# A minibinder for the IS66 accessory protein TnpB

Our target is TnpB, an accessory protein of bacterial IS66 family insertion sequences: MLSLGGNHRVFLCRHAVDFRRAHDGLCALVRDGFGDDPFSGDVFVFHNGAKDRVKLLLWDRNGFWLLYKRLEQGTFPFDVGGEGPRVEIERRDWR

We start from this 63-residue minibinder: MSTIEKLIKEYKEAMEEVKKNRKNGKYLKLIGFRKTPKKEIYVYERKEKGQTITLYLILYLNQ

Modelled complex:
Amino acid sequence: MLSLGGNHRVFLCRHAVDFRRAHDGLCALVRDGFGDDPFSGDVFVFHNGAKDRVKLLLWDRNGFWLLYKRLEQGTFPFDVGGEGPRVEIERRDWR
Amino acid sequence: MSTIEKLIKEYKEAMEEVKKNRKNGKYLKLIGFRKTPKKEIYVYERKEKGQTITLYLILYLNQ
């Protein structure tokens, strides 16, 4: 079963990311910037400066999956306030 | 539903469409596909409130 099983964690990067980076650059940010394991099966969420683009990064057994979503107009209302490089989103309704 | 919860649900739906090898689902229209030696790119389109939303689902074939 592929997936975002019931016990995965979701992390949101608090700072904007240059989306010209390849997935290796995002993996480095997870490892070096967050101190997390990009191969953990957790979901890592990134946004650009304008907040009209988002990337979700997930390792499964066969490789990385990247969802890239772009809004034609408007922005994502991410709450990136607070301290630290990322915030964990704790919701049981992920499943 | 929060923004992040909606994104996770949409991510699950997109991956399910790819795994079922479907070109079009109920909510997503596949409008492009590319394969290189290192990745597969699925491009989906969805209409929402008069705007077109583009979803790229990319599988990196790393070893």

The site has two parts. The binder's first helix lies across a hydrophobic face that includes the target's Val43, Val54, Leu56, Trp65, Leu67 and Phe78. Its third strand pairs, backbone to backbone, with the target strand running from Phe64 to Arg70.

Every structure and outcome you meet here is a model's prediction, not an experimental finding. We compare each design with the baseline, the best design up to that point.

## The helix and the hydrophobic face

We begin with Glu5Ile, which is predicted to do little to binding. The binder's glutamate forms a salt bridge with the target's Arg91 and rests on Trp94. Isoleucine gives up the bridge but keeps Trp94 and touches Asp93, so that charge pair seems dispensable.

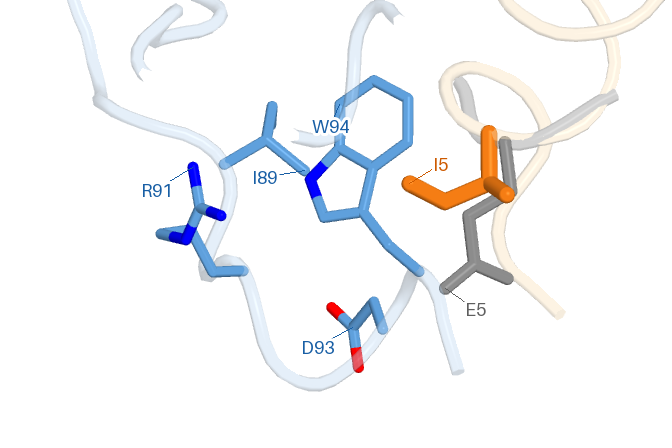
Glu5Ile near the target's Arg91, Asp93 and Trp94, with the old side chain gray, the new one orange and target residues blue. Here and below, any dashes link polar atoms that lie close in one sampled model; some don't hold up in repeat predictions, and the text doesn't count them.

With Leu7Phe and Lys12Arg together, predicted engagement falls below the baseline. Phenylalanine keeps the target's Val54 and Leu56 but trades Phe78 for neighbors including Val45, Leu67 and Lys69. Arginine loses the lysine's hydrogen bonds to the target backbone at Leu4 and Trp94, and only grazes Ser3 and Leu4. Either substitution could be responsible, and we keep neither.

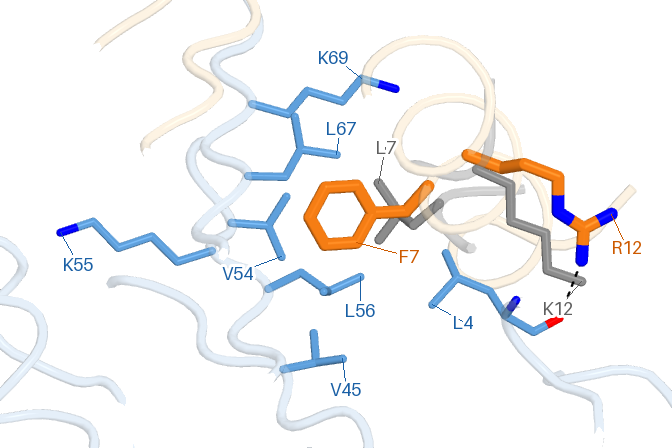
Leu7Phe and Lys12Arg with the target's Leu4, Val54, Leu56 and Lys69.

Introducing Tyr11Trp raises the predicted affinity. Tyrosine sits among the target's Leu56, Leu58, Trp65 and Leu67, with a hydrogen bond to the Trp65 backbone. Tryptophan drops that bond, keeps those neighbors and also reaches the target's Leu2, Leu57 and Leu66. Nonpolar packing may matter more here than a hydroxyl group. This design becomes the baseline.

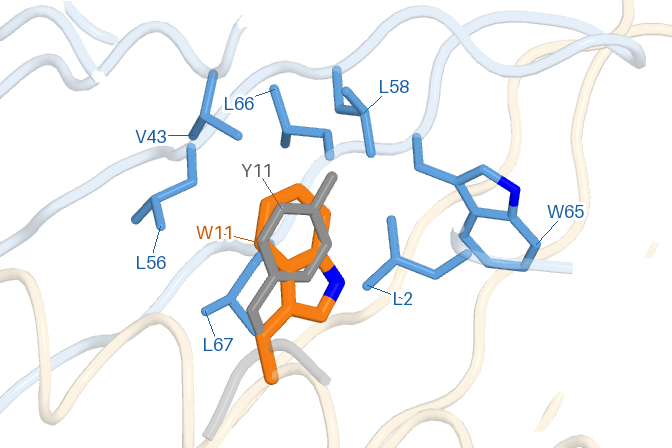
Tyr11Trp among the target's Leu56, Leu58, Trp65 and Leu67.

The consequence of Lys12Phe is weaker predicted binding. In this baseline, lysine leans on the target's Leu4, and the ring adds Leu2 and Ser3. Farther along the helix, though, the binder's Thr3 loses the target's Phe78 and its Ile4 swaps Val45 for another neighbor. Perhaps the helix sits less well, and we retain lysine.

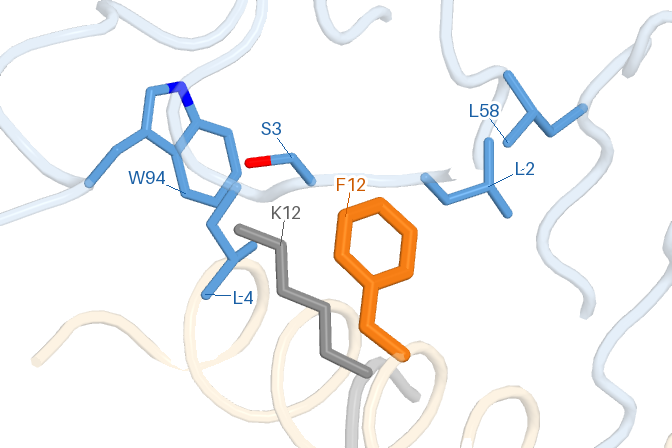
Lys12Phe beside the target's Leu2, Ser3 and Leu4.

## Where helix and strand meet the target

With Glu5Arg and Leu57Arg, the binder is predicted to grip far better. On the helix, Arg5 keeps the glutamate's contacts with the target's Trp94 and Arg92 backbone, and adds a hydrogen bond to the Arg95 backbone. On the strand, Leu57 lies against the target's Leu67, whereas Arg57 rests on Trp65 and reaches Asp60 with a salt bridge and a backbone hydrogen bond, despite the nearby Arg61.

Arginine's length and hydrogen-bond donors plausibly suit both places, but the whole pose also shifts, so we cannot credit either substitution alone. Both enter the baseline.

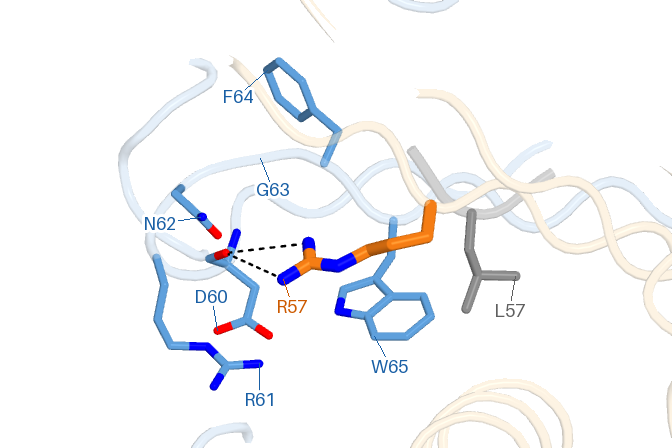
Leu57Arg near the target's Asp60, Arg61 and Trp65, with the old binder laid onto the new pose.

Next is Trp11Leu, a stronger predicted binder than the baseline. Leucine keeps the target's Val43, Leu56 and Leu67 while releasing Leu58 and Trp65. The binder's Ile8 now reaches the target's Val10, and its Glu10 settles against Lys69. In the shifted pose, a compact hydrophobic side chain may let the helix seat more comfortably. We carry Leu11 forward.

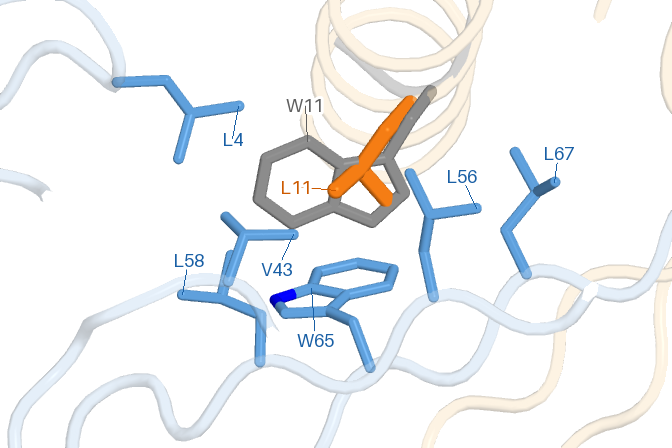
Trp11Leu with the target's Val43, Leu56, Trp65 and Leu67.

## Around the target's Lys69

For Ile53Asp, the prediction is essentially no change in binding. Both side chains lie against the target's Leu67 and Lys69, and aspartate adds a salt bridge to the lysine. Meanwhile, the binder's Glu10 stops packing on that lysine, so gain and loss may cancel. The baseline stands.

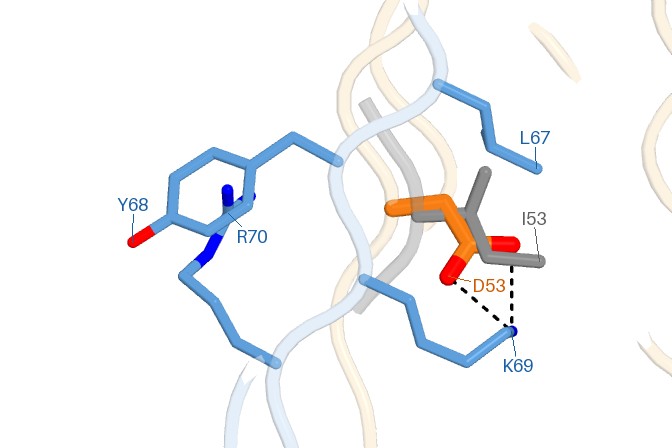
Ile53Asp beside the target's Leu67 and Lys69.

With Ile53Tyr, predicted engagement is comparable to the baseline. The ring touches the same target residues, Leu67 and Lys69, and the binder's Glu10 again loses its packing. This position appears to accept branched, acidic and aromatic side chains alike, and isoleucine stays.

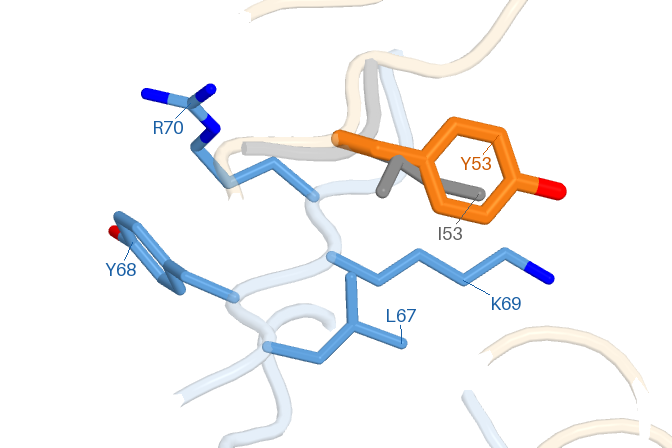
Ile53Tyr beside the target's Leu67 and Lys69.

Introducing Glu10Asp leaves the predicted affinity about where it is. The shorter acid holds the salt bridge to the target's Lys69 but no longer lies along its side chain. That extra packing seems to be worth little, and the baseline is unchanged.

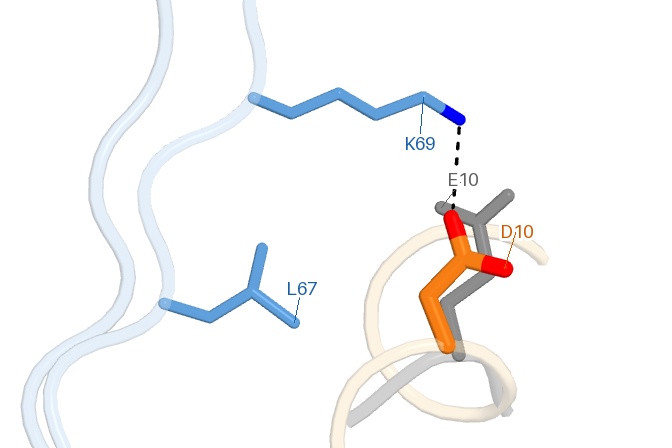
Glu10Asp with the target's Lys69 and Leu67.

## The paired strands and their surroundings

Thr3Ile together with Tyr60Val preserves predicted binding. Isoleucine adds the target's Phe76 to the threonine's Pro77 and Phe78. Valine loses the tyrosine's hydrogen bond to the target's His23 and its packing on Gly63 and Phe64, but retains Trp59 and the backbone bond to Asn62. The effects could be small or could offset each other. Neither substitution is adopted.

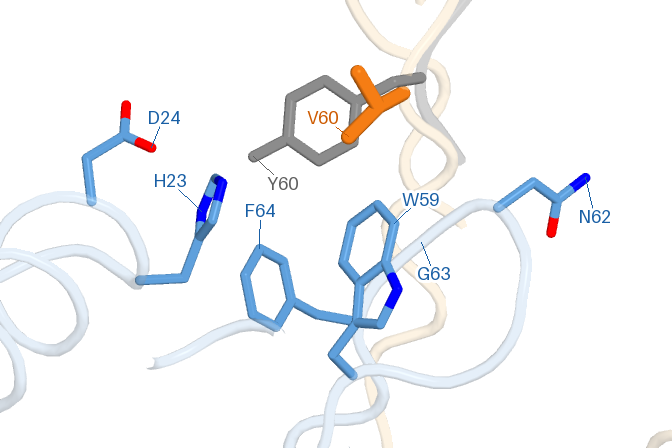
Tyr60Val near the target's His23, Trp59, Asn62 and Phe64.

With Leu11Tyr and Arg57Ile, the binder is predicted to grip far worse. Tyrosine leaves the target's Val43 and recovers the contacts it has in the starting design. Isoleucine packs against Trp65 and Leu67 but cannot make arginine's hydrogen bonds to the target backbone at Asp60 and Gly63. The binder's Lys39 also lets go of the target's His23 and Asp24.

Now look at the binder's Thr54. In the baseline its backbone pairs with the target's Tyr68, but here it bonds to Arg70, as at the start. The strand may be slipping toward its original register, though we cannot say which substitution drives that. We discard both.

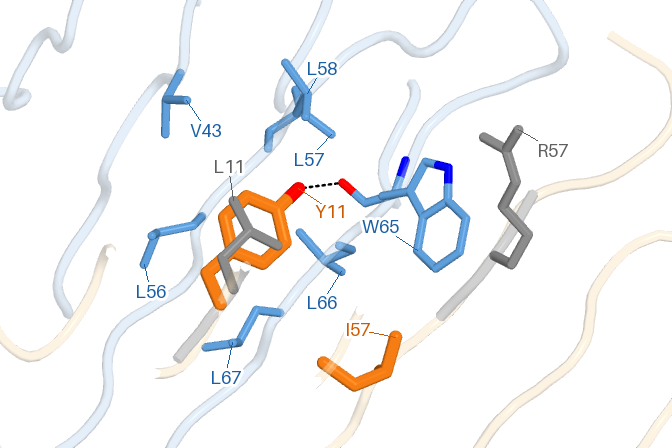
Leu11Tyr and Arg57Ile with the target's Val43, Leu56, Trp65 and Leu67.

Gly50Arg, in the loop before the third strand, gives a predicted binder on a par with the baseline. Both residues make a backbone hydrogen bond to the target's Glu72. The new side chain finds no partner, even beside that acid, so glycine remains.

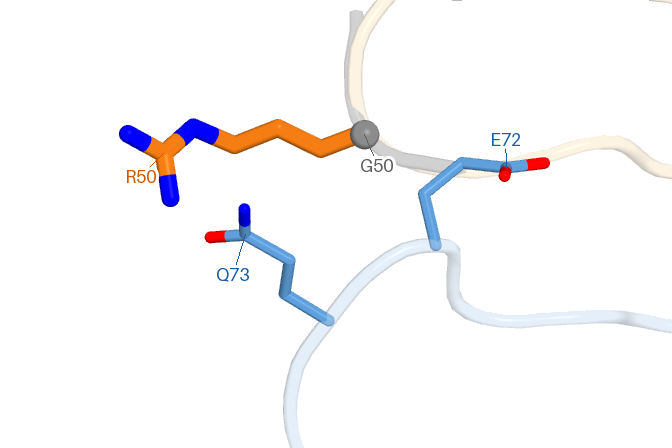
Gly50Arg beside the target's Glu72 and Gln73.

For Leu59Ala, the predicted call is little effect on binding. Leucine only brushes the target's Asn62 and Gly63, and alanine does the same, so there is probably not much to lose by trimming it. We keep the baseline.

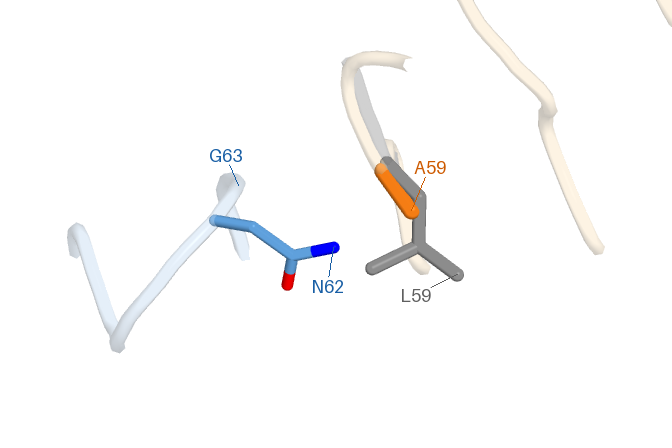
Leu59Ala near the target's Asn62 and Gly63.

With Tyr56Ile, predicted engagement again matches the baseline. Isoleucine, a good strand former, preserves both the backbone bond and the packing with the target's Leu66, although the binder's Lys39 loses His23. The ring appears unnecessary, but replacing it gains nothing, so it stays.

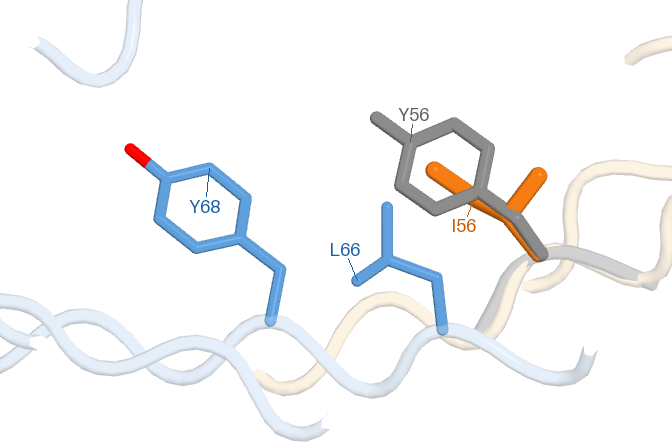
Tyr56Ile with the target's Leu66 and Tyr68.

Introducing Leu7Phe on its own maintains the predicted affinity. The ring keeps the target's Val54, Leu56 and Phe78 and adds Lys69 and Phe76, while the binder's Thr3 loses Phe78. This hints that Lys12Arg is the costly member of the earlier pair, but the baseline and pose differ, so we cannot be sure. Leucine stays.

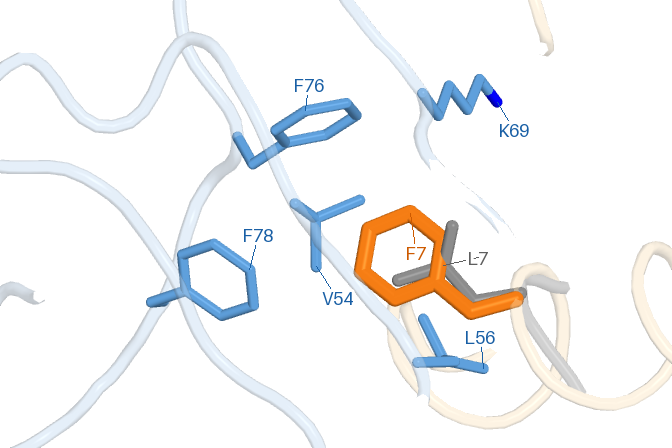
Leu7Phe among the target's Val54, Leu56, Phe76 and Phe78.

The consequence of Thr54Pro with Arg57His is much weaker predicted binding. Proline has no amide hydrogen to donate, and the backbone bond to the target's Tyr68 disappears, as does threonine's hydrogen bond to Arg70. The binder's Gly50 and Thr52 lose their backbone bonds too. Histidine keeps the target's Trp65 but drops the bonds to Asp60 and Gly63. A frayed strand is a likely explanation, although neither substitution is tested alone. We take neither forward.

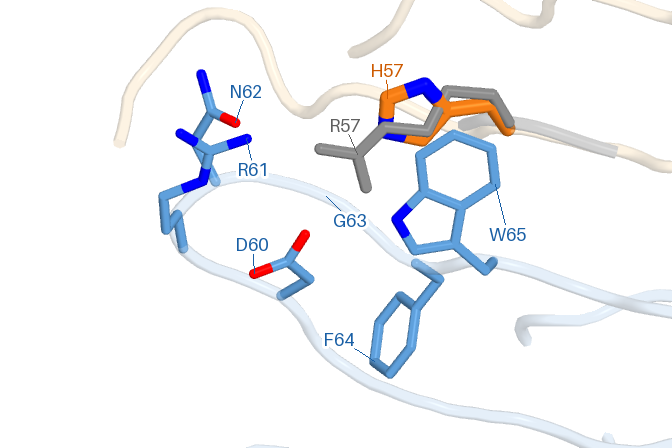
Arg57His near the target's Asp60, Gly63 and Trp65.

## Around the target's Asp60 and Trp65

With Lys6Leu and Arg57Glu, the binder is predicted to grip about the same. Leucine removes a positive charge from beside the target's Lys69 and makes no lasting contact. Glutamate keeps Trp65 and gives up the bonds to Asp60 and Gly63, but it also ends the like-charge encounter with Arg61. Relieved repulsion may offset the loss. Either way, those arginine bonds are not indispensable, which cautions us against blaming position 57 alone for the large drops. The baseline holds.

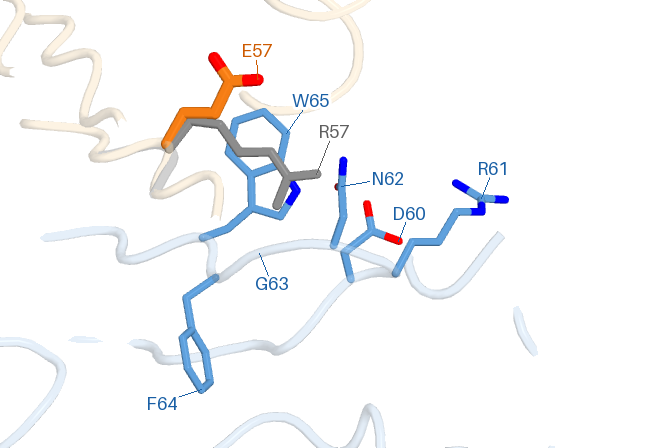
Arg57Glu near the target's Asp60, Arg61 and Trp65.

Met15Lys yields a predicted binder comparable to the baseline. Methionine lies on the target's Leu58 and Trp65. Lysine keeps Trp65 and exchanges Leu58 for a salt bridge with Asp60, apparently an even trade, and methionine is retained.

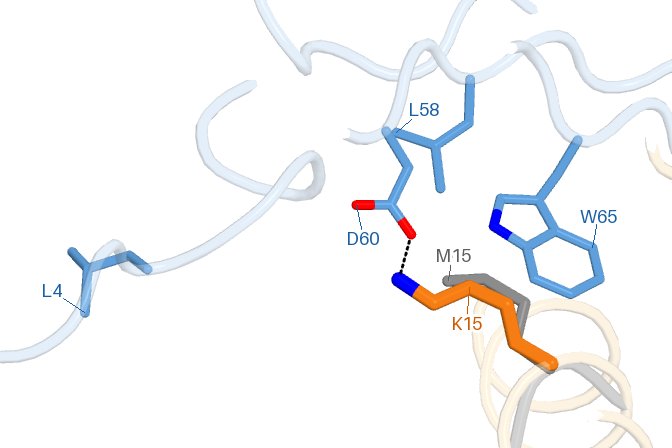
Met15Lys with the target's Leu58, Asp60 and Trp65.

## What this target wants from a binder

The best design carries Glu5Arg, Tyr11Leu and Leu57Arg. It is predicted to bind far better than the starting design, with a confidently modelled interface: MSTIRKLIKELKEAMEEVKKNRKNGKYLKLIGFRKTPKKEIYVYERKEKGQTITLYRILYLNQ

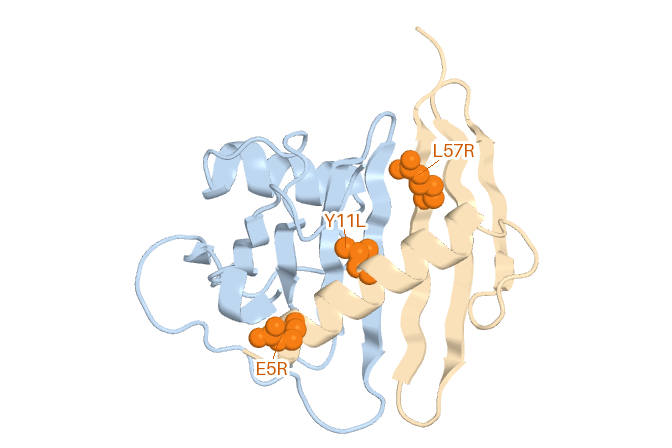
The final complex, with the target pale blue, the binder pale orange and side chains that differ from the start as orange spheres.

The predictions favor a helix that presents hydrophobic side chains at binder positions 4, 7, 8 and 11. In the final pose, position 11 does better with leucine than tryptophan against the target's Val43, Leu56 and Leu67, while position 7 accepts leucine or phenylalanine.

They also favor unbroken strand pairing, with the binder's Thr52, Thr54, Tyr56 and Ile58 opposite the target's Arg70, Tyr68, Leu66 and Phe64. Arginines at binder positions 5 and 57 are favored as a pair, one reaching the target backbone near Trp94 and the other lying over Trp65. Glutamate also serves at 57 when accompanied by Lys6Leu. Either acid works at position 10, facing the target's Lys69, and positions 50, 53 and 59 tolerate the changes tried.

The predictions argue against phenylalanine at position 12 and against the pairings of Phe7 with Arg12, Tyr11 with Ile57, and Pro54 with His57. Simply adding a salt bridge, as at positions 15 and 53, brings no predicted gain.